# Nanobody design against an Actinomycetes nuclear transport factor 2 family protein

Target sequence: MTTTTAIDPTALVTAIQNRDSSALAASYAPDAVISIVDHDHPPASPQVLSGRAEIEAYYRDVCGRNLDHAVPTIVSTDTVLAFEQNCRYPDGVTVTCVTVASVFDGLITRQTIVQAWD

Starting nanobody (the binder), numbered sequentially: QVQLVESGGGLVQPRGSLRLSCAASGFSVRYSRMSWYRQAPGKEREMVSTIFGSRGRTNYSDSVKGRFTISRDNAKNTVYLHMNSLKPEDTAVYYCNAESPIGSPWGQGTQVTVSS

All structures and effects described here were computed, and none rests on a binding measurement.

Round 1. The replacement I102T changed a CDR3 residue that had rested against the target's H41 and Q47. Predicted affinity was higher, and the variant became the parent, the design on which later replacements were made. T102 kept only the H41 contact. A smaller, more polar side chain may have suited these polar neighbors better.

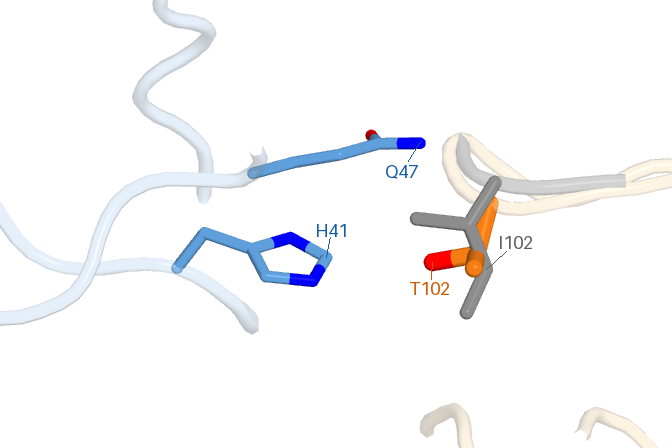
Binder replacement I102T beside target H41 and Q47, with the old side chain gray, the new one orange and target residues blue. Each close-up shows one of several predicted models, with close polar atoms joined by dashes; the text follows the consensus of the predictions, so the two can differ.

Round 2. G53D altered a CDR2 glycine that grazed the target's V93 and D118. Computed binding went down sharply, and no reliable bound arrangement emerged. The aspartate may have crowded the loop or been repelled by D118.

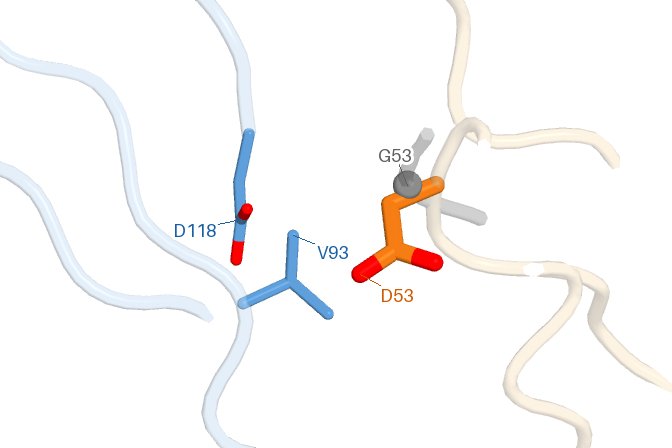
G53D, overlaid on the parent's pose, with target V93 and D118.

Round 3. In CDR1, S28Y replaced a serine that hydrogen-bonded to the target's D40 through both backbone and side chain. The variant was inferior by the score. Y28 kept the backbone bond and lay against D40, as the binder's P101 now did too, but the side-chain bond was gone. Packing apparently could not substitute for a short hydroxyl reaching the carboxylate.

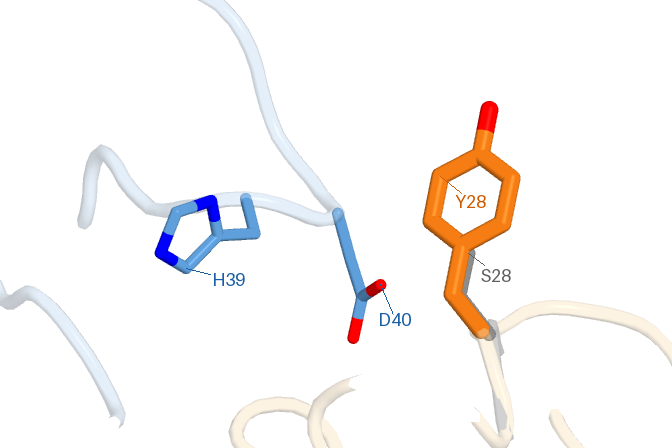
S28Y with target H39 and D40.

Round 4. Y31R exchanged the CDR1 tyrosine lying against the target's H39. Predicted affinity was much lower. R31 still touched H39, but the binder's S28 lost a hydrogen bond to D40. The long, charged side chain may have disturbed how CDR1 sat on this target loop.

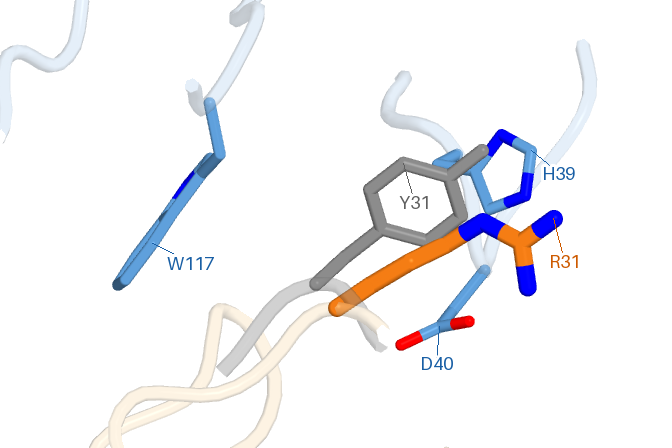
Y31R with target H39, D40 and W117.

Round 5. S54H in CDR2 was combined with P101N and G103Q in CDR3. P101 had packed against the target's D38 and W117, while S54 only brushed D118 and G103 lay lightly against D61 and R65. The predicted effect was strongly negative. The complex could not be modelled with confidence, and the three contributions could not be separated.

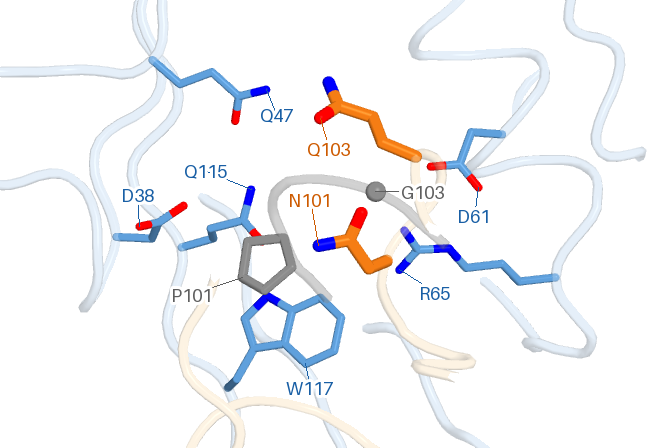
P101N and G103Q, overlaid on the parent's pose, near target D38, D61, R65 and W117.

Round 6. G103T added a side chain where the glycine had skimmed the target's D61 and R65. This was expected to reduce affinity. Yet T103 made a backbone hydrogen bond to R65, and the binder's T102 gained contacts with I36 and Q47. The added contacts did not explain the loss; perhaps CDR3 needed glycine's conformational freedom.

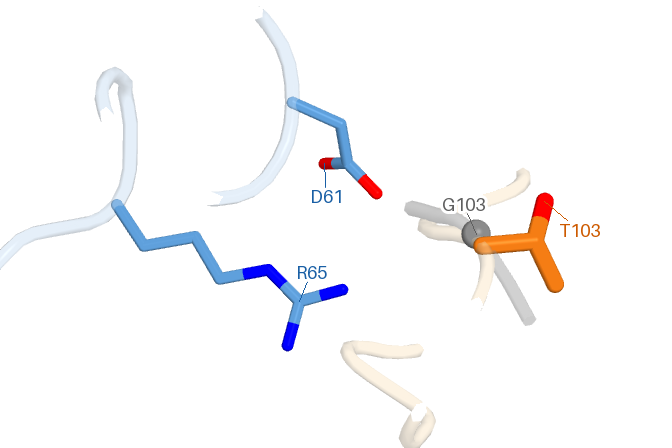
G103T with target D61 and R65.

Round 7. F52M changed the CDR2 residue seated on the target's Y89, V93 and W117. Computed binding went up, and M52 was carried forward. It touched the same three residues, so a flexible hydrophobic chain may simply have fitted this nonpolar patch better than a rigid ring.

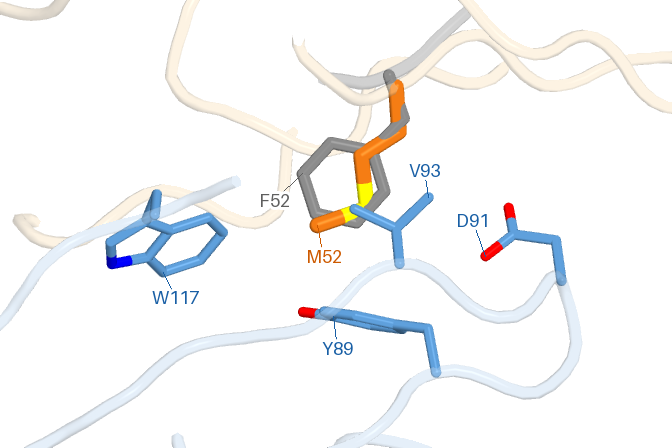
F52M with target Y89, D91, V93 and W117.

Round 8. S32G removed a CDR1 side chain at a position in marginal contact with the target's W117. Predicted affinity was lower. That faint contact persisted, but the neighboring binder residue R33 lost its salt bridge to D91. Glycine may have loosened the end of CDR1.

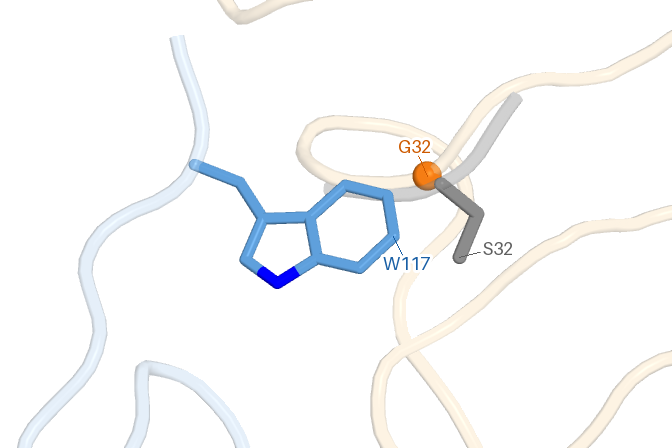
S32G with target W117.

Round 9. Y31F, E99W and G103D were made together. In the parent, Y31 lay on the target's H39 and W117, E99 in CDR3 packed against R65 and hydrogen-bonded to Y89, and the G103 backbone bonded to R65. The variant was far inferior by the score and had no dependable pose. Losing the glutamate and filling the glycine position were both plausible causes, though neither was isolated.

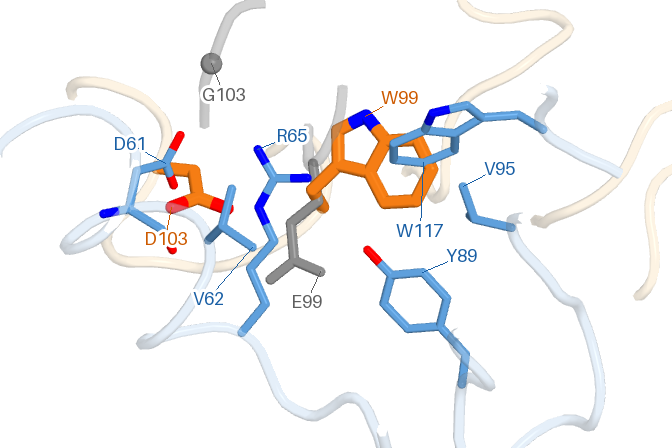
E99W and G103D, overlaid on the parent's pose, near target D61, R65, Y89 and W117.

Round 10. S54R lengthened the CDR2 residue that lightly touched the target's D118. Predicted affinity was essentially unchanged, and the parent was kept. Despite its opposite charge, R54 made only the same faint contact with D118, while the binder's R33 lost its salt bridge to D91.

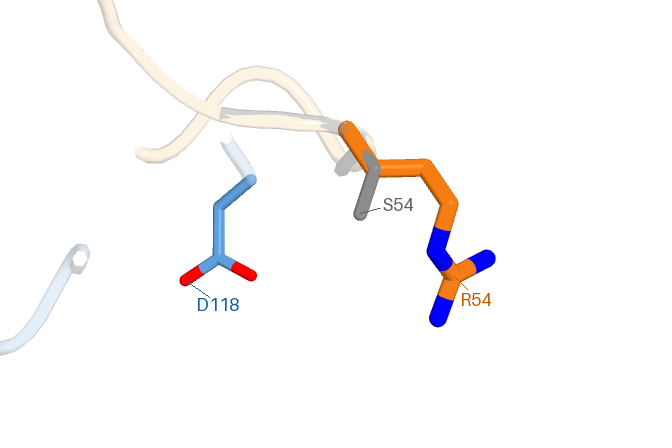
S54R with target D118.

Round 11. S28T added a methyl group to the serine hydrogen-bonded to the target's D40. The predicted effect was neutral, so S28 stayed. Threonine preserved both bonds, supporting the idea that a short hydroxyl side chain was what this position needed.

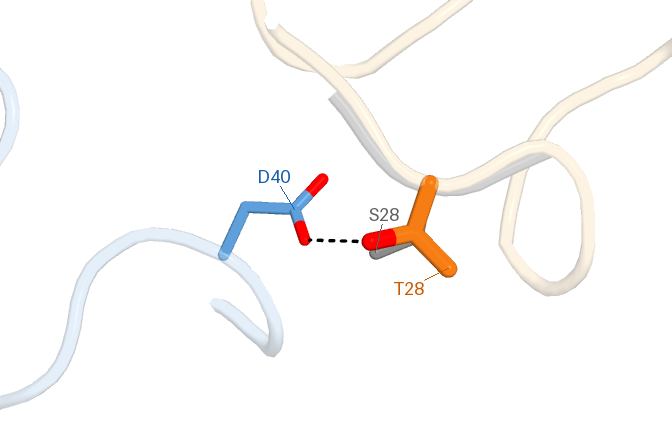
S28T with target D40.

Round 12. Y31P, S54R and P101T changed all three CDRs. Y31 had rested on the target's H39 and W117, S54 had grazed D118, and P101 had packed against D38 and W117. The combination was expected to enhance affinity and became the parent. P31 kept both contacts, and R54 packed against D118 with a hydrogen bond between their backbones. T101 retained the proline's packing, adding a hydrogen bond to D38 and another from its backbone to Q47. These bonds may have helped, but no single replacement could be credited, and S54R alone had been neutral.

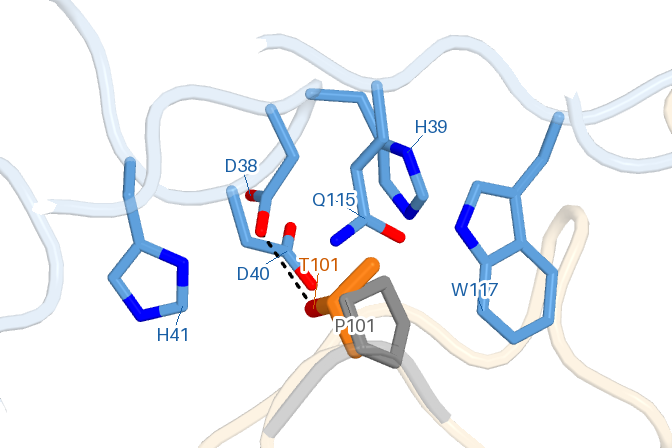
P101T with target D38, H39, D40, H41, Q115 and W117.

Round 13. R57L replaced a CDR2 arginine that lay against the target's D91 and hydrogen-bonded to its backbone. Computed binding stayed about level, and R57 was retained. Leucine kept the packing without the bond, suggesting that the bond contributed little.

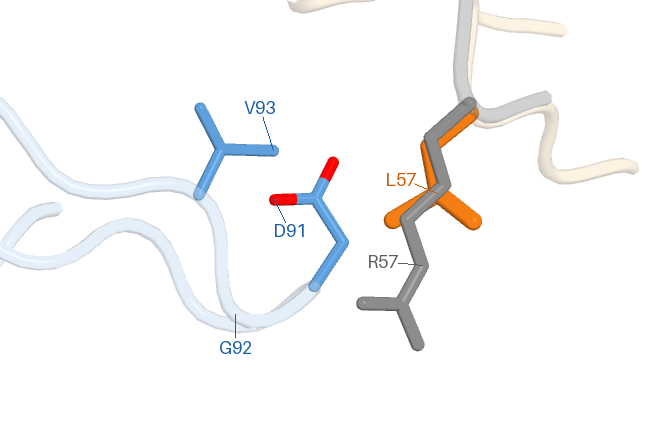
R57L with target D91, G92 and V93.

Round 14. G103Q, this time alone, changed the glycine that skirted the target's D61 and R65. Predicted affinity was far lower. Q103 did form a backbone hydrogen bond to D61, a helix residue. As with threonine, a new bond accompanied a loss, again suggesting that CDR3 accommodated a side chain here poorly.

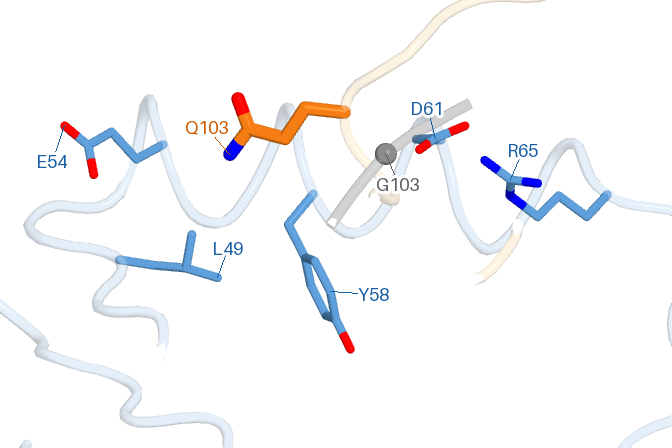
G103Q with target Y58, D61 and R65.

Round 15. S28G and R30H in CDR1 were joined by T102K in CDR3. S28 had bonded to the target's D40, while R30 made slight contact with H39, and T102 with H41 and Q47. Computed binding fell steeply, leaving no trustworthy model of the complex. Removing the hydroxyl at 28 or placing a long, charged chain at 102 could have contributed.

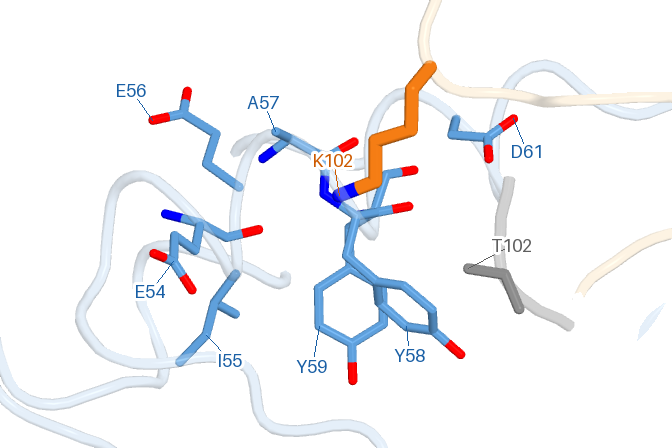
T102K, overlaid on the parent's pose, near target E54, Y58 and D61.

Round 16. S28T, N59D and T101S were tried as a set. S28 had hydrogen-bonded to the target's D40 and N59, in CDR2, to D91; T101 had bonded to D38 and Q47 and packed on D38 and W117. The variant was comparable by the score and was not adopted. T28 kept its bonds and added packing on D40, and the binder's T102 settled against H41. D59 had no stable contact, perhaps being repelled by D91, and S101 lost only the Q47 bond. Small gains and losses may have cancelled.

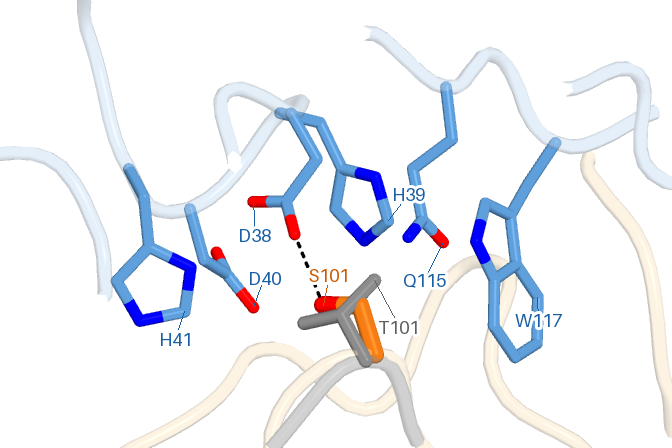
T101S with target D38, H39, D40, H41, Q115 and W117.

Round 17. E99D shortened the glutamate that packed against the target's R65 and hydrogen-bonded to Y89. The predicted effect was strongly negative, and the binder could not be placed reliably. Since the charge was conserved, glutamate's extra reach was probably what mattered.

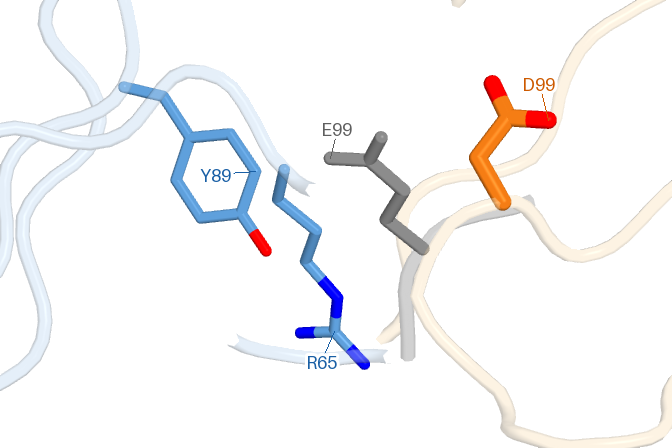
E99D with target R65 and Y89.

Round 18. T102I restored the starting residue where threonine only brushed the target's H41 and Q47. This was expected to reduce affinity greatly, and no convincing pose was found. The direction agreed with round 1, but the effect was larger. Intervening replacements, possibly the adjacent P101T, may have left less tolerance for isoleucine.

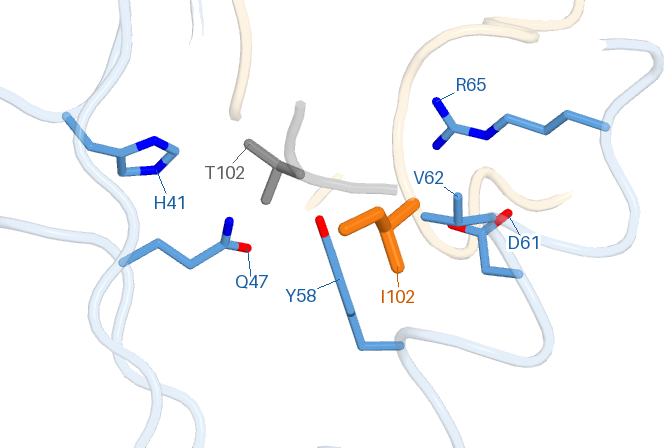
T102I, overlaid on the parent's pose, near target H41, Q47, Y58 and D61.

Round 19. R54F, S100E and T102R were introduced together. R54 had packed on the target's D118 and bonded to its backbone, the S100 backbone in CDR3 had bonded to R65, and T102 had grazed H41 and Q47. Predicted affinity was much lower, with no well-defined complex. The cause was unresolved, though a large residue at 102 had again accompanied a loss.

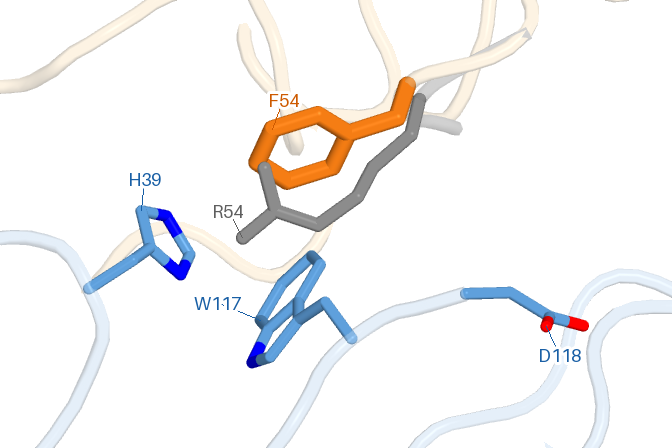
R54F, overlaid on the parent's pose, with target H39, W117 and D118.

The best design overall came from round 12 and carried Y31P, F52M, S54R, P101T and I102T. It was far superior to the start by the score, and its interface was modelled with confidence.

Final sequence: QVQLVESGGGLVQPRGSLRLSCAASGFSVRPSRMSWYRQAPGKEREMVSTIMGRRGRTNYSDSVKGRFTISRDNAKNTVYLHMNSLKPEDTAVYYCNAESTTGSPWGQGTQVTVSS

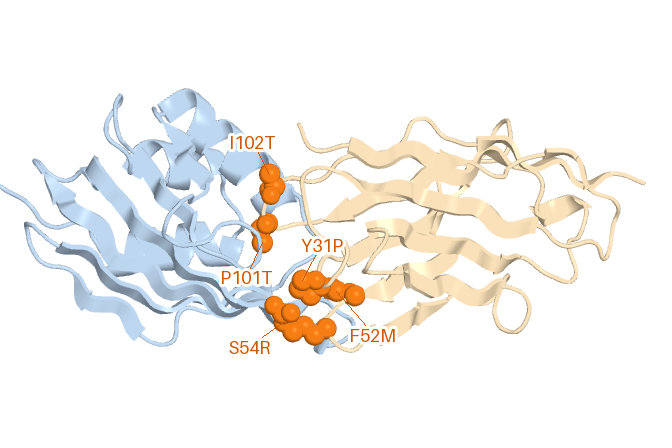
The final complex, with the target pale blue, the binder pale orange and side chains that differ from the start as orange spheres.

For this target, the predictions favored a hydrophobic side chain on its Y89, V93 and W117 patch, with methionine preferred to phenylalanine at binder position 52. Along the target's D38 to H41 loop they favored small hydroxyl residues: serine or threonine at binder position 28 for D40, and threonine at 102. Binder T101, bonded to D38, belonged to the best design along with P31 on H39 and W117 and R54 on D118, but these were favored only as a group.

At the target's R65 and Y89, the predictions called for the full length of glutamate at binder position 99. Binder S100 and S104 supplied further hydrogen bonds to R65, and S104 also to D61, though neither was tested alone. Bonds to the target's D91 appeared more dispensable, and the final design lacked the starting salt bridge from binder R33.

In the binder, the predictions argued against replacing G53 with aspartate or G103 with a larger residue, and against tyrosine at 28, arginine at 31, glycine at 32, aspartate at 99 and isoleucine at 102. Extra contacts were no guarantee of higher predicted affinity, particularly when they came at the expense of the CDR3 glycine.